Varying a minibinder against acylphosphatase

The target is acylphosphatase from Pseudomonadota: MSTIVRQVTVQGRVQGVGYRAFVEYQAMKLDLEGWVRNRRDGSVEALFAGPAEAVAEIIARCRRGPSSARVTKLDEQPGSVDALDLRRPGERFSTLPTL

The starting binder is: QTIEELLRILTPEQRAEARAIIDGFFDGVLRKLDLSPDDQTYVRMVKNQLKDSLAEDPGMTKLEFIQSYNRHRGQLFGQIEIEQPEQAAKARAQ

Predicted starting complex, target first:
């Protein structure tokens, strides 16, 4: 199975509502690598690496979001394998500090 | 509490109280409820995210903390309710 890397930017009421914990949990369930972080502009940014079907699934879950969030837009683009180096040491998936 | 009080930035003492509130609720959920391993992991993830949000925002107001705390709890209840409705009801009663 080939690994793909995708980066997403999520807009809406997505900060302060547990969205990053939702994303981290879904990544764990789907055994994906990557990271998630808040951006100062109010968006959430994430990187997902893994099998194409699992990456597509987590992005679909991100579009729906948890009940506490309201996703108004999700932009998806190719990600860089090098961006996985942003993860904290020893973690397959990290929640990173706000940038 | 007045609107003006709610819009004040949390003092160091209020931040310590906020951390204790977070710990008390989420650790209580883990201790008192019979959650699946996945739901236990999710509780810990939500707890940690909320504590990180408090730590990352030195300008957080009392209102912002209350709103964030309630929204994080709501997310937790929603996830647990899908898997374990009886445990979600117990969590809300805390």

Every structure and every effect on binding described here is a computational prediction, not a measurement.

Problem: What happens if the binder's threonine 41 goes to lysine and its tyrosine 42 to phenylalanine? They rest against the target's Met28 and Tyr25, respectively.

Solution: The pair is predicted to be neutral, so the starting binder remains the baseline, the design to beat. Lys41 still meets target Met28, and Phe42 touches target Ala21 as well as Tyr25. The lost hydroxyl seems dispensable.

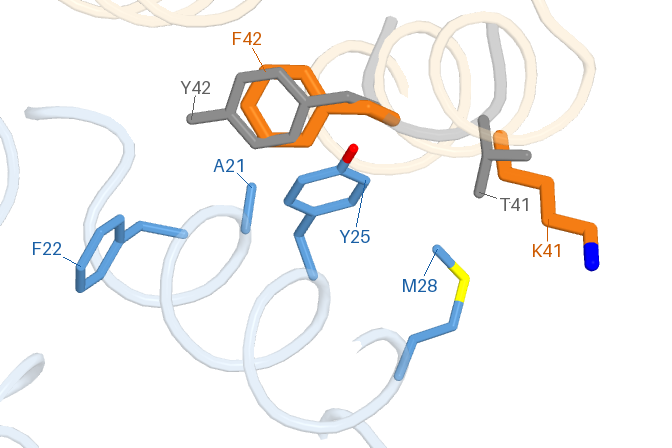
Tyrosine 42 to phenylalanine and threonine 41 to lysine, with old side chains gray, new ones orange, and target Ala21, Phe22, Tyr25 and Met28 blue. Only one of the repeated predictions is pictured each time, with dashes for its possible hydrogen bonds; only those that persist from model to model count as bonds in the text.

Problem: Binder Gln75 lies against the target's loop residues Gly18 and Pro66, hydrogen bonding to the glycine's backbone. What does glutamine 75 to threonine do?

Solution: This candidate far outperforms the baseline in silico and replaces it. Thr75 keeps the packing, bonds to the backbone of target Val17, and uses its own backbone to bond to target Ser68, as binder Arg71 now does too. A shorter side chain probably lets the helix settle against these loops.

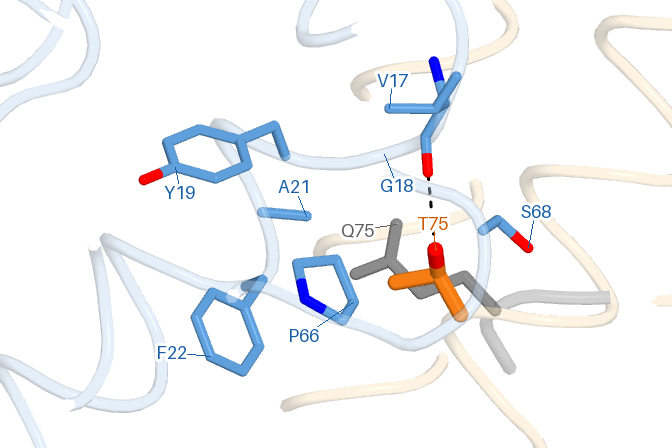
Glutamine 75 to threonine, near target Val17, Gly18, Pro66 and Ser68.

Problem: How about histidine 72 to isoleucine with threonine 75 to asparagine? Binder His72 covers the target's Gly16, Val17 and Gly18 and bonds to the Gly18 backbone, beside the threonine's bond to Val17.

Solution: The model finds this candidate far less likely to bind, and it is dropped. Ile72 covers the loop without the hydrogen bond, while Asn75 makes new polar contacts but stops packing against target Gly18. Either mutation could be responsible.

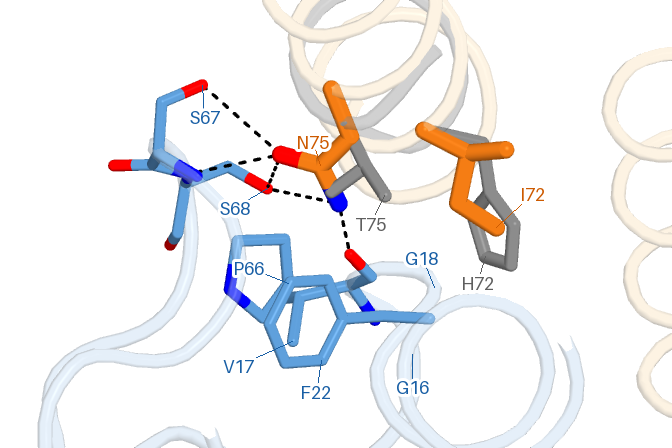
Threonine 75 to asparagine and histidine 72 to isoleucine, with target Gly16 to Gly18 and Pro66 to Ser68.

Problem: Binder Ser53 hydrogen bonds to target Arg20, and binder Arg71 touches target Arg13, Val17 and Ser68. What follows from serine 53 to aspartate and arginine 71 to alanine?

Solution: The pair is predicted to be beneficial, and both join the baseline. Asp53 forms a salt bridge with target Arg20. Ala71 keeps the contact with target Val17 and the backbone bond to target Ser68, without placing a positive charge beside target Arg13. Better charge matching is a plausible reason, though neither mutation is tested alone.

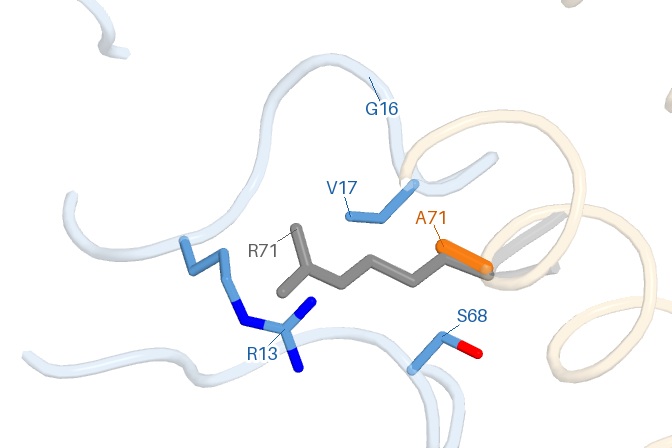
Arginine 71 to alanine, beside target Arg13, Val17 and Ser68.

Problem: What comes of glutamine 49 to isoleucine plus histidine 72 to aspartate? The glutamine leans on target Arg20 and Ala21, and the histidine on the target's Gly16 to Gly18 loop.

Solution: The candidate underperforms badly in silico and is set aside. Ile49 adds contact with target Thr95, while Asp72 keeps the bond to target Gly18 but loses the packing. A charge against this loop may be costly, as may a nonpolar residue at binder position 49.

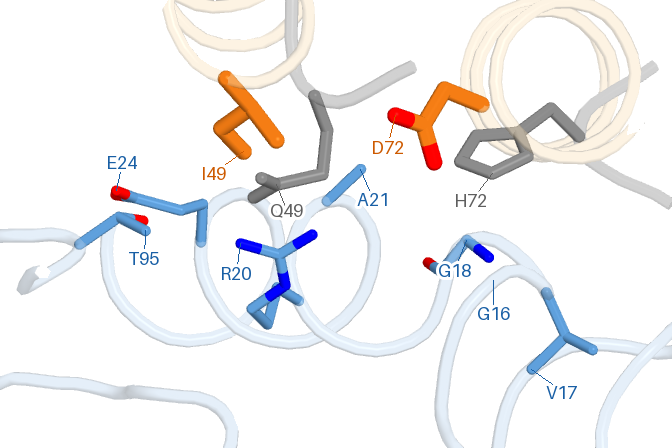
Glutamine 49 to isoleucine and histidine 72 to aspartate, with target Gly16 to Gly18, Arg20, Ala21 and Thr95.

Problem: Binder Tyr42 now sits against target Phe22 and Tyr25. What does tyrosine 42 to phenylalanine do alone?

Solution: The prediction is neutral, and tyrosine stays. Phe42 keeps both neighbors and adds target Ala21, suggesting that the ring does the work here.

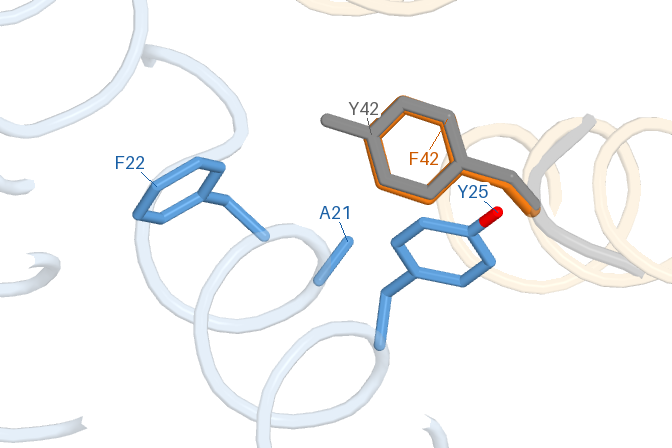
Tyrosine 42 to phenylalanine, against target Ala21, Phe22 and Tyr25.

Problem: How does glutamine 49 to aspartate fare with threonine 75 to serine? The glutamine touches target Arg20 and Ala21, the threonine target Val17, Gly18, Pro66 and Ser68.

Solution: By the model, binding is about as likely as before, so the baseline holds. Asp49 gains a salt bridge to target Arg20. Ser75 loses the packing against target Gly18 but preserves threonine's hydrogen bonds, so a short hydroxyl side chain may be what counts.

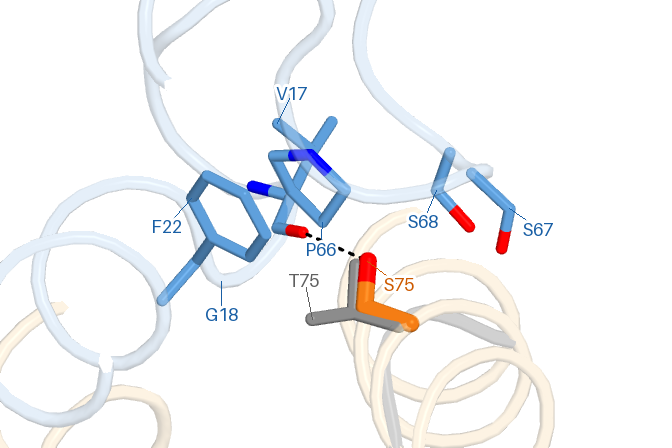
Threonine 75 to serine, among target Val17, Gly18, Pro66 and Ser68.

Problem: Binder Asp38 touches target Tyr25 and Met28 and pairs with target Lys29, while binder His72 covers the target's Gly16 to Gly18 loop. What about aspartate 38 to valine with histidine 72 to threonine?

Solution: Together they are predicted to be strongly deleterious, and neither is kept. Val38 retains only target Tyr25, and Thr72 hardly reaches the loop. Loosening two separate parts of the interface at once may be the cause.

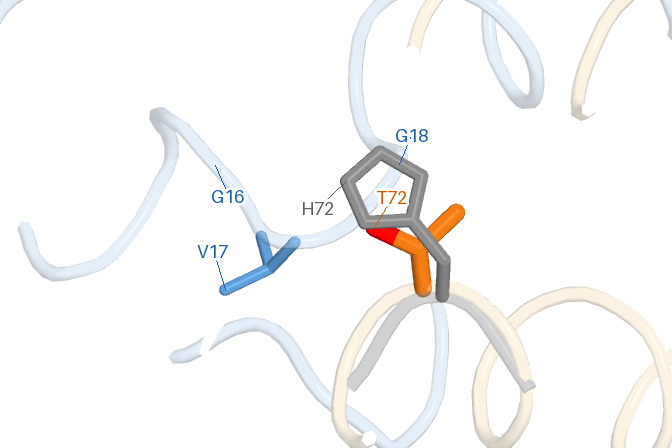
Histidine 72 to threonine, facing target Gly16, Val17 and Gly18.

Problem: What does glutamate 56 to tryptophan do, where the glutamate hydrogen bonds to target Thr98?

Solution: The candidate runs level with the baseline in silico and is not adopted. Trp56 trades the bond for packing against the same threonine, so this spot near the target's C-terminus appears tolerant.

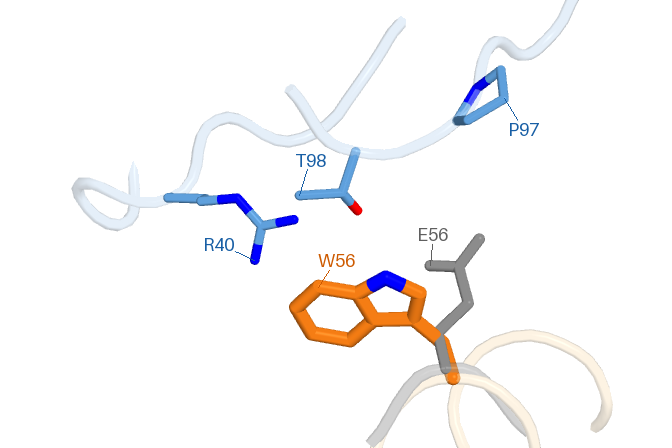
Glutamate 56 to tryptophan, near target Arg40, Pro97 and Thr98.

Problem: Binder Met45 lies on target Glu24 and Tyr25, and binder Gly74 just grazes target Ser67 and Ser68. How do methionine 45 to tryptophan and glycine 74 to tyrosine fare?

Solution: This candidate underperforms in silico, leaving the baseline in place. Trp45 adds target Met28, while Tyr74 still makes little contact. Binder Asp38 loses target Tyr25 and Lys29, and binder Tyr42 loses target Phe22, so the added bulk may disturb the fit between the helices.

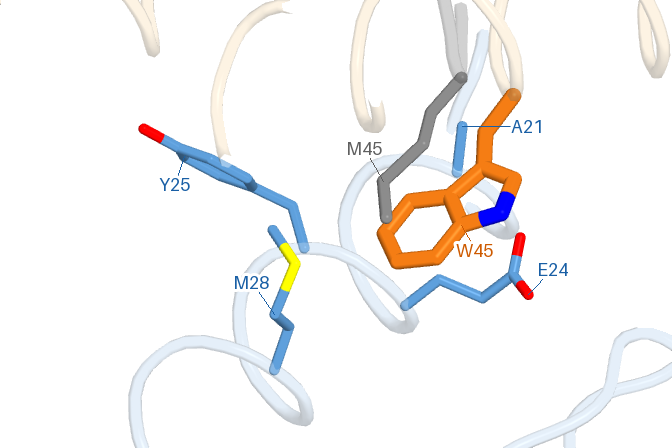
Methionine 45 to tryptophan, with target Ala21, Glu24, Tyr25 and Met28.

Problem: What happens with alanine 71 to asparagine and threonine 75 to glutamine? Both old residues contact target Val17 and bond through their backbones to target Ser68.

Solution: Binding becomes far less likely, by the model, and the pair is discarded. Both of those backbone bonds vanish, although the Gln75 side chain reaches target Ser68. This fits the idea that glutamine is too long here, but Asn71 may contribute.

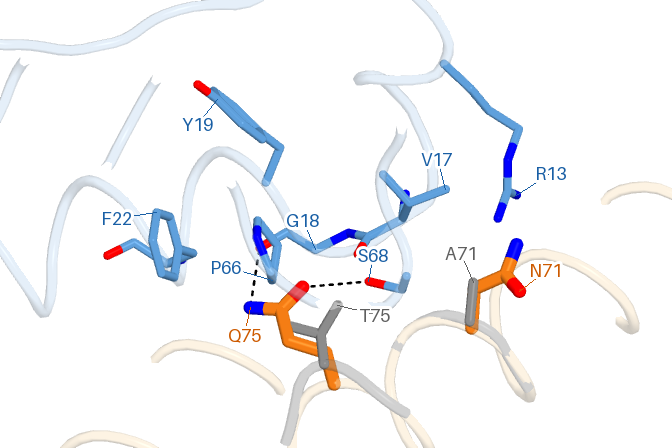
Threonine 75 to glutamine and alanine 71 to asparagine, near target Val17, Gly18, Pro66 and Ser68.

Problem: Binder Asp38 meets target Tyr25 and Met28 and forms a salt bridge with target Lys29. What is the effect of aspartate 38 to threonine?

Solution: The mutation is predicted to be neutral, and aspartate remains. Thr38 touches only target Tyr25, so the salt bridge looks optional. Valine loses the same contacts, which suggests that their loss alone does not explain that earlier result.

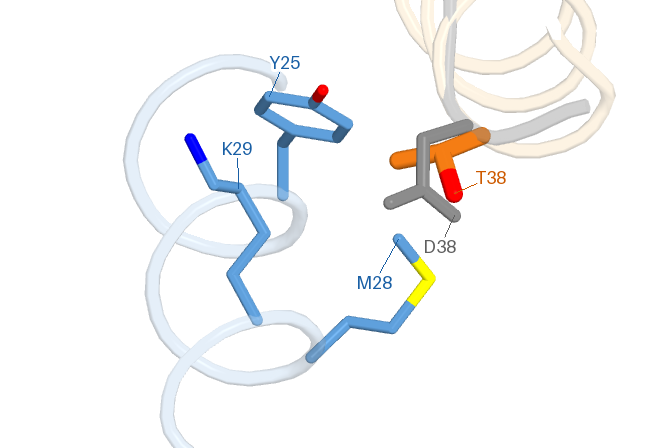
Aspartate 38 to threonine, beside target Tyr25, Met28 and Lys29.

Problem: What about isoleucine 9 to valine with aspartate 39 to leucine? Ile9 sits in a binder loop with no lasting target contact, and binder Asp39 only brushes target Tyr25.

Solution: The candidate outperforms the baseline in silico, and both mutations carry forward. Neither new residue engages the target more than before. Binder Tyr42 gains target Ala21, but that also happens in neutral candidates, so the contacts do not explain the gain.

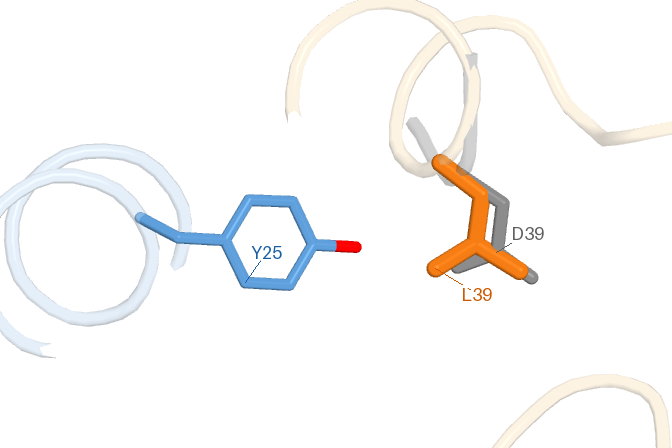
Aspartate 39 to leucine, near target Tyr25.

Problem: Binder Gln40 has no stable partner on the target, while binder His72 covers and bonds to the target's Gly16 to Gly18 loop. What do glutamine 40 to arginine and histidine 72 to phenylalanine do?

Solution: Their predicted effect is neutral, and the baseline stands. Arg40 stays out of the interface, and Phe72 covers the loop without a hydrogen bond, so that bond appears unnecessary.

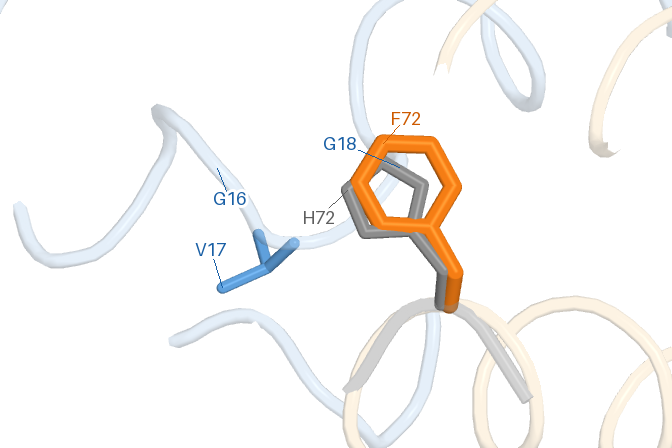
Histidine 72 to phenylalanine, over target Gly16, Val17 and Gly18.

Problem: How does glutamine 49 to aspartate combine with glutamate 86 to alanine? The glutamine touches target Arg20 and Ala21, bonding to the latter's backbone, and the glutamate makes no consistent target contact.

Solution: The candidate roughly matches the baseline in silico and is not kept. Binder Asp49 and Glu56 form salt bridges with target Arg20, while binder Glu83 loses its bridge to target Lys29. More negative charge around that arginine seems to add little.

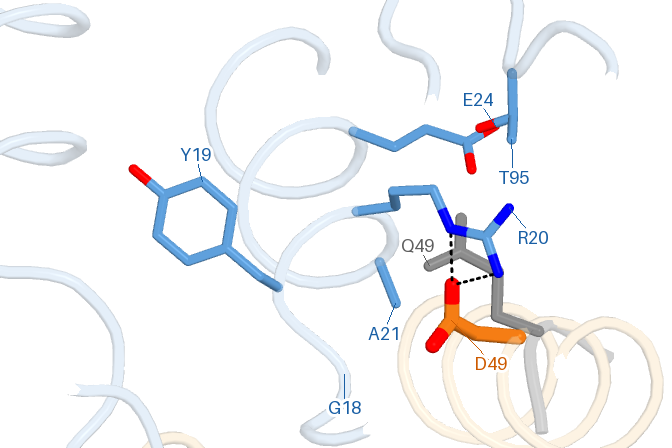
Glutamine 49 to aspartate, with target Arg20, Ala21, Glu24 and Thr95.

Problem: Binder Val46 rests on target Ala21, and binder Asp53 pairs with target Arg20. What follows from valine 46 to leucine and aspartate 53 to threonine?

Solution: The model finds binding about equally likely, so the baseline is unchanged. Leu46 extends to target Gly18, while Thr53 gives up the salt bridge. Either the packing compensates, or the bridge matters little and the earlier gain owes more to removing binder Arg71.

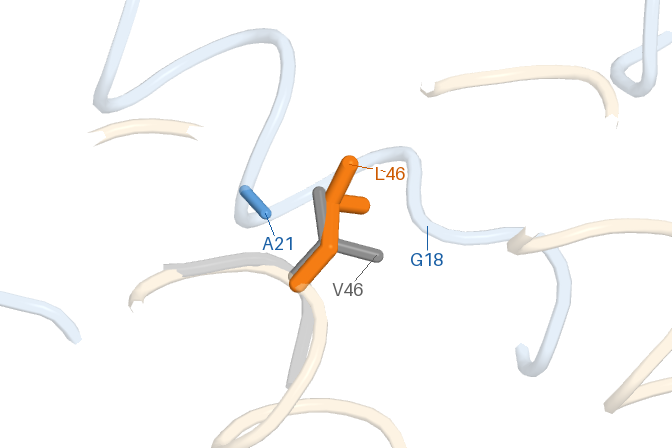
Valine 46 to leucine, beside target Gly18 and Ala21.

Problem: What does histidine 72 to serine do alone, given that the histidine lies across target Gly16, Val17 and Gly18 and bonds to the last?

Solution: It is predicted to be neutral, and histidine stays. Ser72 scarcely reaches the loop, so the ring's contacts seem dispensable. The large setbacks involving this position may therefore come from the accompanying mutations, or from the branched shapes of isoleucine and threonine and the charge of aspartate.

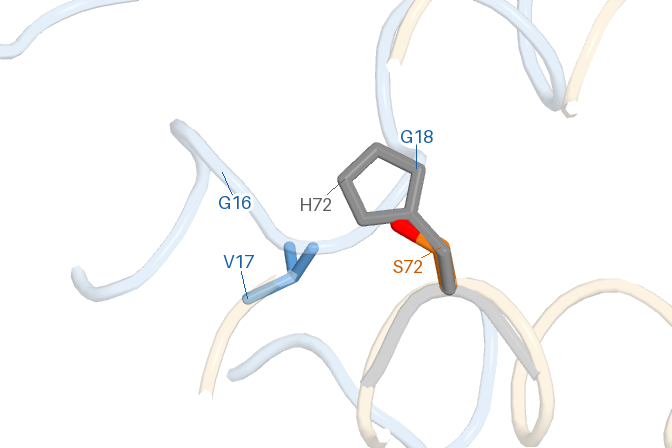
Histidine 72 to serine, facing target Gly16, Val17 and Gly18.

The best design combines isoleucine 9 to valine, aspartate 39 to leucine, serine 53 to aspartate, arginine 71 to alanine and glutamine 75 to threonine. It far outperforms the start in silico, and its interface is predicted with confidence.

Its sequence is: QTIEELLRVLTPEQRAEARAIIDGFFDGVLRKLDLSPDLQTYVRMVKNQLKDDLAEDPGMTKLEFIQSYNAHRGTLFGQIEIEQPEQAAKARAQ

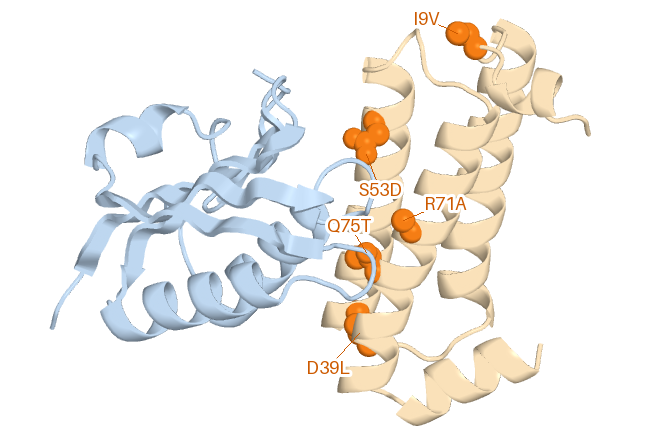
The whole final complex, with the target pale blue, the binder pale orange and side chains that differ from the start as orange spheres.

The predictions favor a binder helix that fits closely against the target's loops at Gly16 to Gly18 and Pro66 to Ser68. The clearest preference is for a short hydroxyl side chain at binder position 75, threonine or perhaps serine, that bonds to the backbone of target Val17. Alanine at binder position 71 and aspartate at 53 are favored together, facing the target's Arg13 and Arg20. Binder position 72 accepts histidine, phenylalanine or serine.

Along the target helix from Arg20 to Lys29, the favored binder offers an aromatic ring at 42, methionine at 45 and an aliphatic residue at 46, with its Gln79 and Glu83 adding polar contacts. Binder positions 38, 49 and 56 allow some variety, and extra salt bridges bring no evident gain. The binder's Val9 and Leu39 are favored as a pair, for reasons the contacts leave open.

The predictions argue most directly against glutamine at binder position 75. On the weaker evidence of paired mutations, they also disfavor asparagine at 75, arginine at 71, isoleucine, threonine or aspartate at 72, and large aromatic residues at 45 and 74 together.